# A nanobody on a PadR-family regulator: reading the interface one substitution at a time

The target is a PadR family transcriptional regulator from Eubacteriales, possibly shown as a single domain. Proteins of this family typically bind DNA to control gene expression. The binder is a nanobody of 124 residues. Numbering is sequential along each chain, not an antibody scheme.

Target sequence: MIQVYYMMNGVTGMSLKHGLLGILNYGSMTGYDLNKVFEDSLSFFWKAQQSQIYRELASLERLGLISSELVVQDGRPNKKVYRITGEGRKELDSWLRSGLSDDLFIKRSGFLMKVFFSGELRPEETARMLRAYLARCEAELKAMEQIPAVIEAHRLPGDRPEKALCWRMTALYGLDYYRMQISWAKKAIAELEAGQ

Starting nanobody: QVQLVESGGGLVQAGDSLRLACAASGINFHLQEIGWFRQAPGKEREYIARIGLSGDNAYYADSVKGRYTISRDNAKNTAYLQMNSLKPEDTANYYCAATHILLFRKKNPPPVYWGQGTQVTVSS

Predicted complex (target, then binder):
Amino acid sequence: MIQVYYMMNGVTGMSLKHGLLGILNYGSMTGYDLNKVFEDSLSFFWKAQQSQIYRELASLERLGLISSELVVQDGRPNKKVYRITGEGRKELDSWLRSGLSDDLFIKRSGFLMKVFFSGELRPEETARMLRAYLARCEAELKAMEQIPAVIEAHRLPGDRPEKALCWRMTALYGLDYYRMQISWAKKAIAELEAGQ
Amino acid sequence: QVQLVESGGGLVQAGDSLRLACAASGINFHLQEIGWFRQAPGKEREYIARIGLSGDNAYYADSVKGRYTISRDNAKNTAYLQMNSLKPEDTANYYCAATHILLFRKKNPPPVYWGQGTQVTVSS
């Protein structure tokens, strides 16, 4: 945990900031709208709480990668509207063109860590944990099965196919990820139960 | 109820200009990508231009690049297509379309919305 934590903070190849720059590259929006867009798109493979998103927006503004303006609203609190700057677009482009860094290959799984040490439990307890994980993976797969079709249905016909292709590739990765997790969990349960 | 209403079409001479408008209601317009399409009689619908949420990112089909300019006014919930140096082959029914960005995980996502079209006829 501590070692993984320091590695995440010491390497910049994969970060929330580039996800936020990528969304704002579509156009300016309020922090509220940005949180919703993030939830409806990137949240599958990059979890961030609203407080993390707002802290990152403040950091990006300090770095000059985004700017904001206050929009006065009739009868409601004023809203900040965020916009990517020219420097922000350069940062996003440089990151997209950068080579594969070691931080892109950092893997961590709290669940695998639990499984690794589960020899300390009775086998039926470990099996219960694995079945709970399996059920969760099945639910996640079901929740995302329609995403490739949604991407295609929401693409404007005849325009840039490469953008939608890239979105679809990440959705397909997520489907295969949960399929592999399900396959693994079933094998793990079968192996555990065969040793009884 | 979502509506996209195109206006500004008409009959013009080759070389003339026209400005089309696409007025939106019932949607969160500032989160929509807006596209313009056209369909000539007997032909497939053709993509011609698209604009991102704030107007900073505009893209054009090669057939209209340099002659058409897409823009938007989010305060008026309206997108525009400025068409210059019109040619008879630009004669078509022009449609706008709107789609919400990055809603891939939203339950019951809204469809792509289409306007009814406005006719542009360019005489030689």
């Amino acid at each position: 945990m501590i070692q993984v934590y320091y590695m995440m903070n010491g390497v910049t190849g994969m970060s929330l900031k580039h996800g936020l720059l990528g969304i704002l590259n579509y156009g300016s929006m309020t922090g509220y709208d940005l949180n919703k867009v993030f939830e409806d798109s990137l949240s599958f493979f990059w979890k961030a709480q609203q407080s993390q998103i707002y802290r990152e927006l403040a950091s990006l503004e300090r770095l000059g990668l985004i700017s904001s303006e206050l929009v006065v609203q009739d009868g409601r609190p004023n809203k900040k509207v965020y916009r990517i700057t020219g420097e922000g677009r350069k940062e996003l482009d440089s990151w997209l063109r950068s080579g594969l860094s070691d931080d892109l290959f950092i893997k961590r799984s709290g669940f695998l860590m639990k499984v690794f040490f589960s020899g300390e439990l009775r086998p039926e307890e470990t099996a219960r944990m694995l079945r709970a994980y399996l059920a969760r993976c099945e639910a996640e797969l079901k929740a995302m099965e329609q995403i490739p079709a949604v991407i295609e249905a929401h693409r404007l016909p005849g325009d840039r196919p490469e953008k939608a292709l890239c979105w679809r590739m990440t959705a397909l990765y997520g489907l295969d990820y949960y399929r592999m997790q399900i396959s693994w969990a079933k094998k793990a349960i079968a192996e555990l139960e065969a040793g009884q | 109820q979502v509506q996209l209403v195109e206006s500004g079409g008409g009959l013009v001479q080759a070389g003339d200009s026209l400005r089309l408008a696409c007025a939106a209601s019932g949607i969160n317009f500032h989160l929509q990508e807006i596209g313009w399409f056209r369909q000539a009689p007997g032909k497939e619908r053709e993509y011609i231009a698209r604009i991102g949420l704030s107007g900073d990112n505009a893209y054009y089909a090669d057939s209209v690049k340099g002659r058409y300019t897409i823009s938007r006014d989010n305060a008026k919930n309206t997108a525009y297509l400025q068409m210059n140096s019109l040619k008879p082959e630009d004669t078509a029914n022009y449609y706008c379309a709107a789609t919400h960005i990055l809603l891939f995980r939203k339950k019951n996502p809204p469809p792509v919305y289409w306007g009814q079209g406005t006719q542009v006829t360019v005489s030689s």

The site combines several surfaces of the target. One helix offers Ile23 and Tyr26, and nearby helical residues include Asp33, Val37 and Asp40. A turn runs through Gly27, Ser28 and Met29, with Arg83 on a strand. A loop from His154 to Arg160 supplies proline, leucine and charged residues. The site is therefore partly greasy, partly charged.

The structures and the outcomes here are all computed; no laboratory measurement of affinity supports them. Each candidate is compared with the reference, the best design so far, and replaces it only if predicted to bind better.

## CDR3 and CDR2: first contacts

Does leucine 103 to alanine, in CDR3, raise predicted binding? It does, plainly, and the candidate becomes the reference. The binder's Leu103 packs against target His154, whereas Ala103 only grazes Asp40. Elsewhere, binder Tyr47 loses its packing on Asp159, and Arg105 loses a hydrogen bond to Ser43 while moving away from the like-charged Lys47. Most of these changes are losses, so the contacts do not explain the gain.

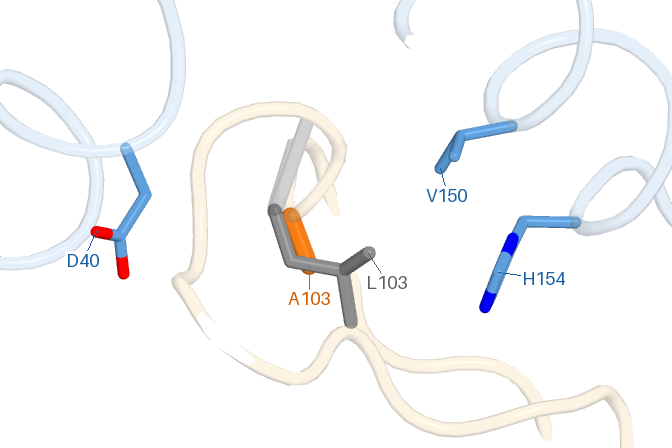
Close-up of leucine 103 to alanine, with the old side chain gray, the new one orange, and target residues Asp40, Val150 and His154 blue. These views use one predicted model apiece and draw its polar contacts as dashes; the text counts only contacts that most of the models share.

How does the asparagine 57 to valine candidate, changed in CDR2, compare with the reference? It is predicted to bind far more weakly, so the reference stays. The side chain of Asn57 hydrogen-bonds to the backbone of target Asn25. Valine's side chain cannot form hydrogen bonds, which may account for the loss, though the model gives Val57 no reliable placement.

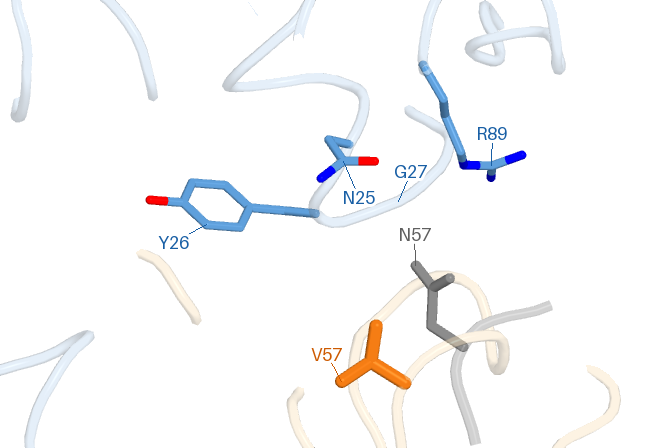
Close-up of asparagine 57 to valine, with target residues Asn25, Tyr26, Gly27 and Arg89.

Good or bad for predicted binding: leucine 102 to isoleucine, in CDR3? Bad, by a plain margin, and the substitution is dropped. Both side chains pack on target Tyr26, Val37, Ser41 and Trp167. Around them, Ala103 gains packing on His154, but Arg50 loses Leu156, Ile101 loses Val37 and Arg105 loses Ile147. The two residues are equally greasy but differently branched, so shape is the likelier issue.

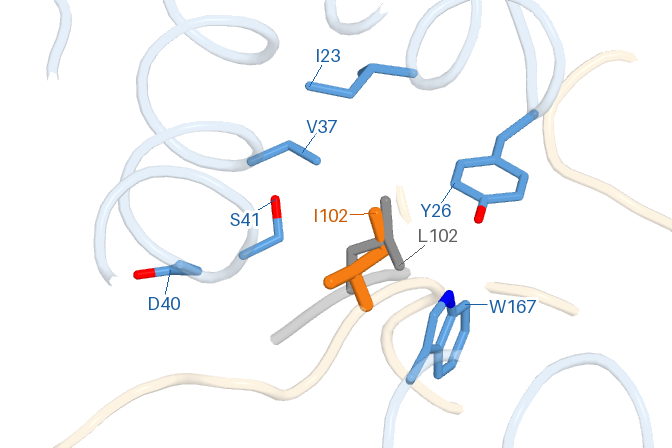
Close-up of leucine 102 to isoleucine, with target residues Ile23, Tyr26, Val37, Asp40, Ser41 and Trp167.

## The CDR2 loop over the Tyr26 turn

What effect does leucine 53 to lysine have on predicted affinity? A large decrease, and the reference is unchanged. Leu53 packs on target Tyr26 and Gly27 and pairs with Tyr26 backbone to backbone. Lys53 has no dependable modelled position. A plausible reason is that lysine brings a positive charge to a spot where leucine makes greasy contact.

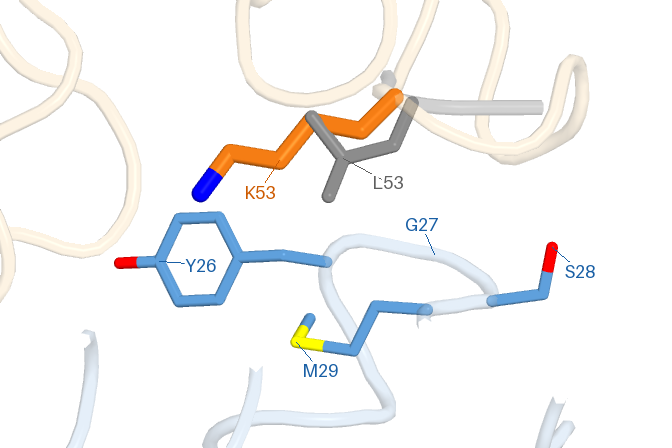
Close-up of leucine 53 to lysine, the variant laid onto the earlier design's pose, with target residues Tyr26, Gly27, Ser28 and Met29.

Does leucine 53 to tryptophan raise predicted binding? It doesn't; it lowers it greatly, and the reference stands. Trp53 keeps the packing on target Tyr26 and Gly27 and adds Met29 and Val37, but the backbone pairing with Tyr26 disappears. Phe104 gains Phe44, while Ile101 loses Val37. The added contact brings no predicted benefit here; tryptophan's bulk may be too much for the space.

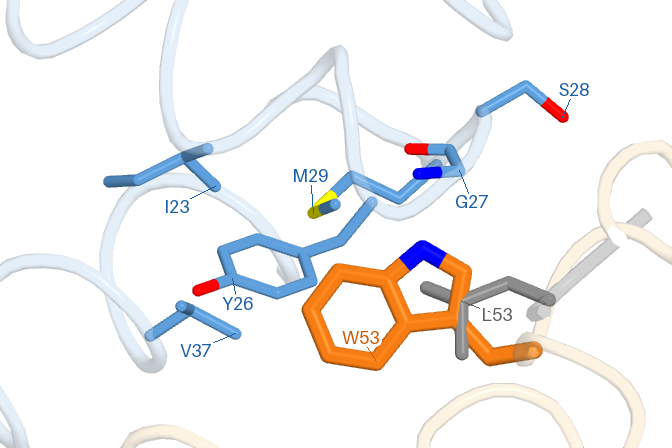
Close-up of leucine 53 to tryptophan, with target residues Ile23, Tyr26, Gly27, Ser28, Met29 and Val37.

How does the serine 54 to aspartate candidate compare with the reference? It is predicted to bind more tightly, a plain gain, and takes over as the reference. Ser54 makes only light contact with target Gly27, Ser28 and Arg83. Asp54 packs on Gly27 and Ser28 and hydrogen-bonds to Ser28, both side chain and backbone. Nearby, Glu33 gains a salt bridge with Arg160, Tyr47 gains packing and a hydrogen bond at Asp159, and Arg50 is no longer close to Lys163. The added hydrogen bonding probably helps.

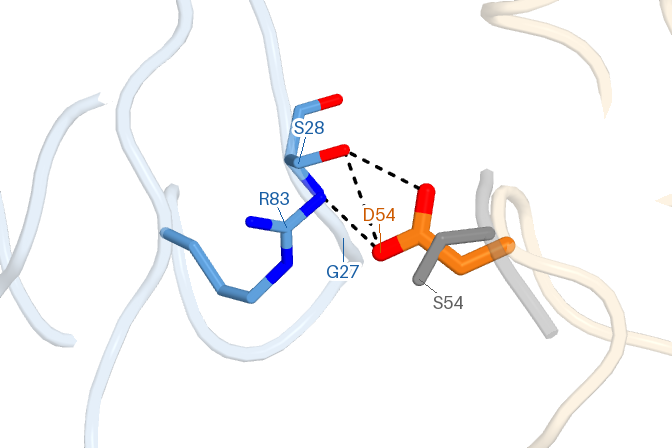
Close-up of serine 54 to aspartate, with target residues Gly27, Ser28 and Arg83.

Good or bad for predicted binding: arginine 50 to asparagine? Bad, plainly, and it is not kept. Arg50 packs on target Leu156, Asp159 and Arg160 and forms a salt bridge with Asp159, despite sitting near the like charge of Arg160. Asn50 makes only faint contact with Leu156 and Asp159. Tyr47 also loses its contacts with Asp159, and Phe104 its packing on Ser41. New contacts appear in CDR3, including a salt bridge from Lys106 to Asp40, but do not compensate. Asparagine is shorter and uncharged, so the lost salt bridge is a reasonable explanation.

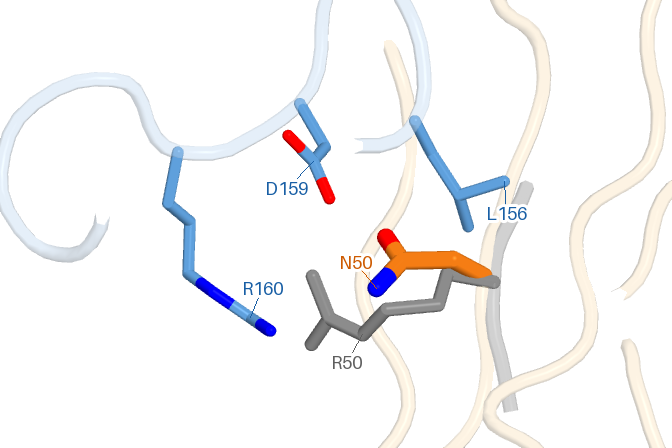
Close-up of arginine 50 to asparagine, with target residues Leu156, Asp159 and Arg160.

## CDR3, from its tip to its base

What effect do alanine 103 to glutamine and arginine 105 to histidine, made together, have on predicted affinity? None that can be discerned, so the reference stays. Ala103 hydrogen-bonds through its backbone to target His154; Gln103 merely grazes Asp40. Arg105 packs on Asp40, Phe44 and Ile147, while His105 packs on Ser41 and Phe44. Both keep the backbone pairing with Asp40, which may help explain the tolerance. Neither substitution can be judged alone.

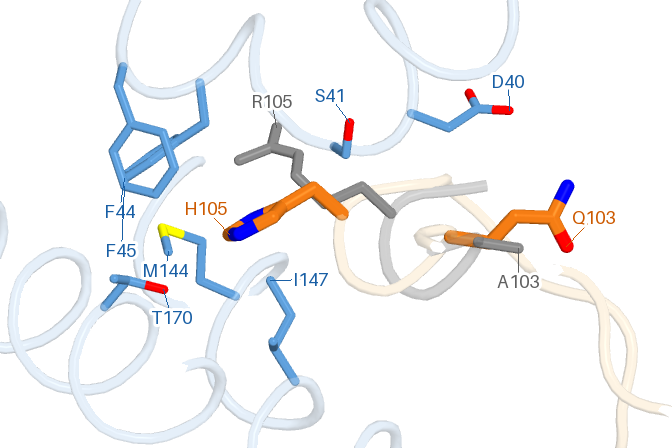
Close-up of arginine 105 to histidine and alanine 103 to glutamine, with target residues Asp40, Ser41, Phe44, Phe45, Met144, Ile147 and Thr170.

Does alanine 97 to proline raise predicted binding? It doesn't; it lowers it plainly, and the reference holds. Ala97 has only slight contact with target Leu156, and Pro97 packs on it more fully. The contacts therefore do not explain the loss. Proline's rigid ring may disturb the base of the loop.

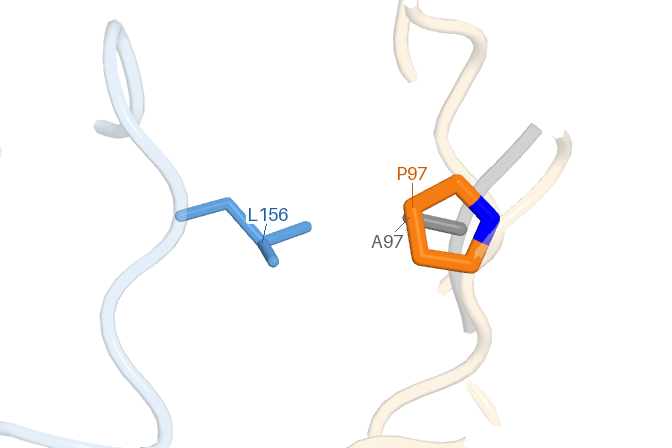
Close-up of alanine 97 to proline, with target residue Leu156.

## CDR1 and its CDR2 neighbor

How does the leucine 31 to phenylalanine candidate compare with the reference? Its predicted binding is far weaker, and it is set aside. Leu31 packs on target Met29 and Asp33, while Phe31 cannot be placed with confidence. Phenylalanine is also greasy but larger, so a poor fit is possible.

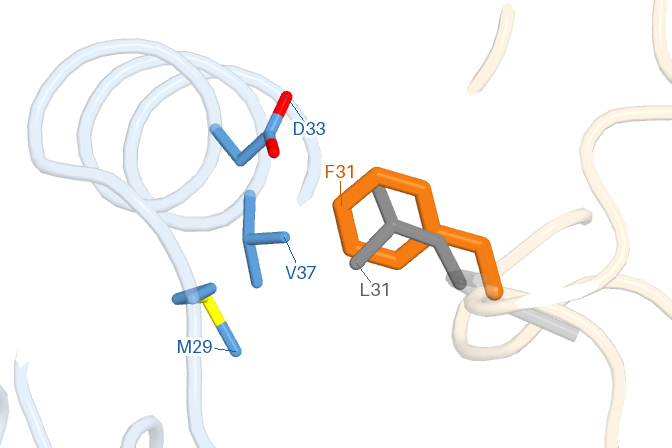
Close-up of leucine 31 to phenylalanine, with target residues Met29, Asp33 and Val37.

Good or bad for predicted binding: glutamate 33 to alanine? Bad, and by a large margin, so the reference remains. Glu33 forms a salt bridge with target Arg160, though it also lies near the like charge of Asp159. Ala33 has only a light touch on Leu156. Tyr47 loses its hydrogen bond to Asp159, and new contacts from Asn28 to Asp33, Leu31 to Val37 and Tyr47 to Pro157 do not make up the difference. Losing the negative charge opposite Arg160 is the likely cost.

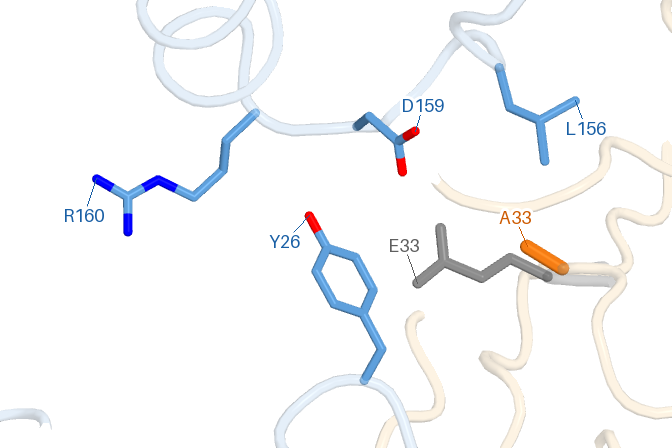
Close-up of glutamate 33 to alanine, with target residues Tyr26, Leu156, Asp159 and Arg160.

What effect do leucine 31 to serine and leucine 53 to isoleucine, combined, have on predicted affinity? It falls sharply, and neither is carried forward. In the reference, Leu31 packs on target Met29 and Asp33, and Leu53 on Gly27. Neither replacement has a trustworthy modelled position. Serine is smaller and more polar than leucine, which may hurt, but the pair does not show how the damage divides.

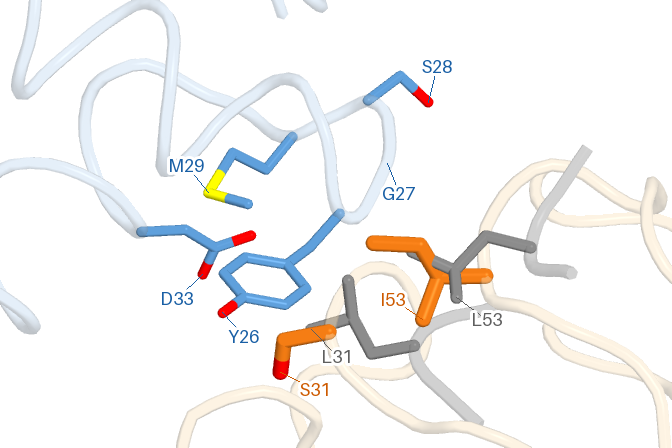
Close-up of leucine 53 to isoleucine and leucine 31 to serine, with target residues Tyr26, Gly27, Ser28, Met29 and Asp33.

## CDR3 against Asp40, His154 and Tyr26

Does lysine 106 to glycine raise predicted binding? It doesn't; binding is about level, and the reference is kept. Lys106 packs on target Asp40, and Gly106 has no lasting contact. Meanwhile Phe104 gains backbone pairing with Asp40, and Arg105 gains a salt bridge with Glu140 while nearing Lys47. These shifts may offset the lost lysine side chain.

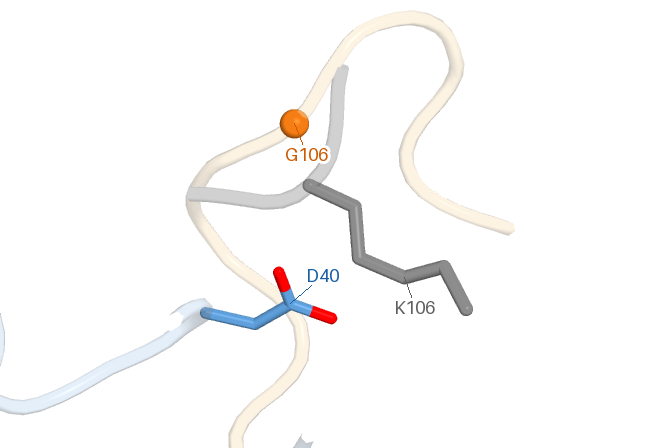
Close-up of lysine 106 to glycine, with target residue Asp40.

How does the candidate carrying threonine 99 to valine and proline 111 to glycine compare with the reference? It is predicted to bind more tightly, a plain improvement, and becomes the reference. Thr99 hydrogen-bonds to the backbone of target His154 and packs on Leu156; Val99 gives up that bond and packs on both residues. Pro111 lightly touches Ala153, and Gly111 lightly touches Ala153 and His154. Asn28 gains a hydrogen bond to Asp33, Leu102 gains Ile23 and Ala103 gains His154, while Pro109, Pro110 and Val112 lose contacts. Valine's greasier side chain may suit Leu156, but the credit cannot be split between the two.

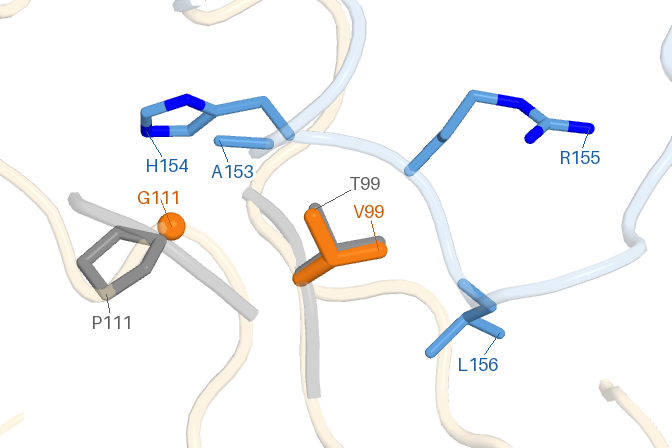
Close-up of threonine 99 to valine and proline 111 to glycine, with target residues Ala153, His154, Arg155 and Leu156.

Good or bad for predicted binding: isoleucine 101 to valine? Neither; the two are about equal, and the reference stays. Ile101 packs on target Tyr26 and Val37, while the smaller Val101 keeps only Tyr26. Valine is still greasy, which may be enough here.

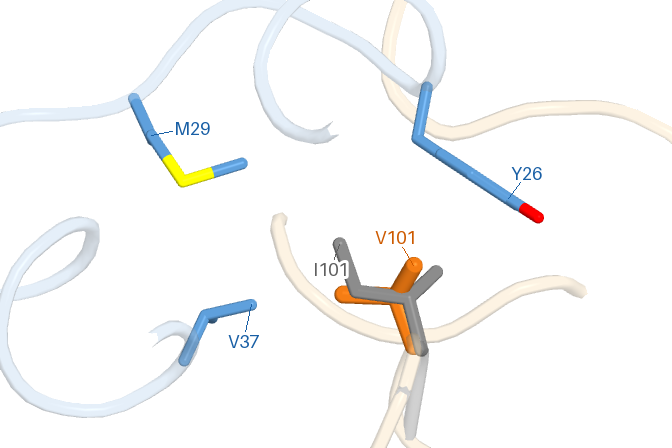
Close-up of isoleucine 101 to valine, with target residues Tyr26, Met29 and Val37.

What effect do isoleucine 101 to threonine and glycine 111 to histidine, made together, have on predicted affinity? A plain decrease, and the reference is retained. Thr101 only skims target Tyr26, losing the packing on Tyr26 and Val37. His111 touches Ala153 and His154 as lightly as Gly111 does. Arg105 loses its hydrogen bond to the backbone of Glu39 but gains packing on Ile147, and His100 gains a backbone hydrogen bond to His154. Threonine's polarity may be a poor match for Tyr26 and Val37, though histidine's share is unknown.

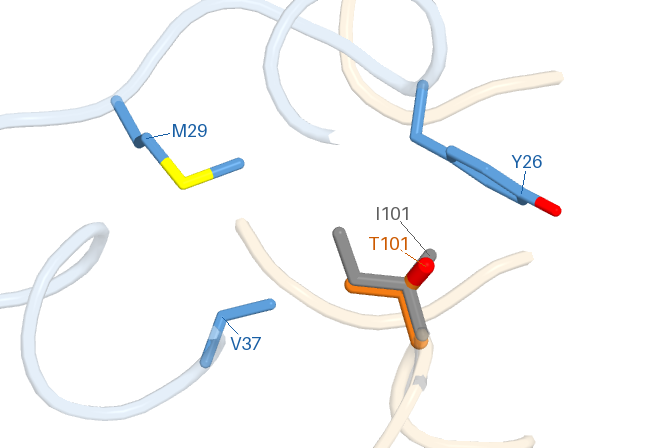
Close-up of isoleucine 101 to threonine, with target residues Tyr26, Met29 and Val37.

## The whole interface

The best design overall carries alanine 103, aspartate 54, valine 99 and glycine 111. It is predicted to bind far better than the starting nanobody.

Final nanobody: QVQLVESGGGLVQAGDSLRLACAASGINFHLQEIGWFRQAPGKEREYIARIGLDGDNAYYADSVKGRYTISRDNAKNTAYLQMNSLKPEDTANYYCAAVHILAFRKKNPPGVYWGQGTQVTVSS

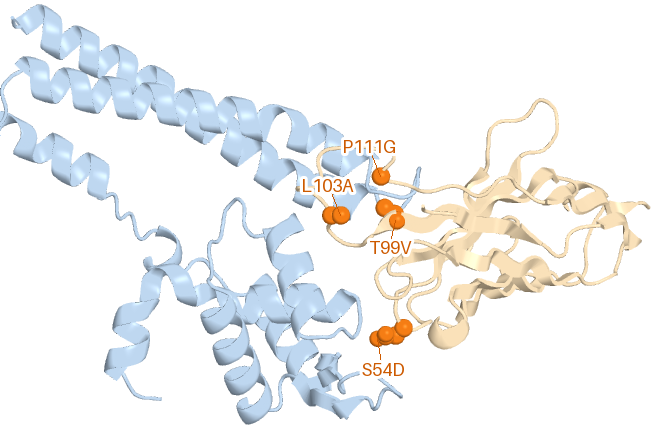
The whole final complex, with the target pale blue, the binder pale orange, and the side chains that differ from the start shown as orange spheres.

## What this target wants from a binder

The predictions favor a greasy center flanked by well-placed charge. Facing Tyr26 and its turn, they favor leucine at binder position 53: lysine and tryptophan each cost a great deal. Leucine is also favored at 31, where phenylalanine does badly; serine there was tried only alongside a change at 53. At 102, leucine is preferred to isoleucine, while 101 accepts isoleucine or valine, and threonine is doubtful.

Around the charged loop, the predictions favor glutamate at 33, facing Arg160, and arginine at 50, facing Asp159. Aspartate at 54 suits Ser28 and nearby Arg83, and asparagine at 57 is worth keeping for its hydrogen bond to the backbone of Asn25.

Elsewhere in CDR3, small alanine is preferred to leucine at 103, and proline at 97 is best avoided. Lysine at 106 appears dispensable. Valine 99 and glycine 111 are favored as a pair, with their separate contributions unresolved. The broader lesson is to match size, charge and polarity to each spot, and not to assume that extra contact will raise predicted affinity.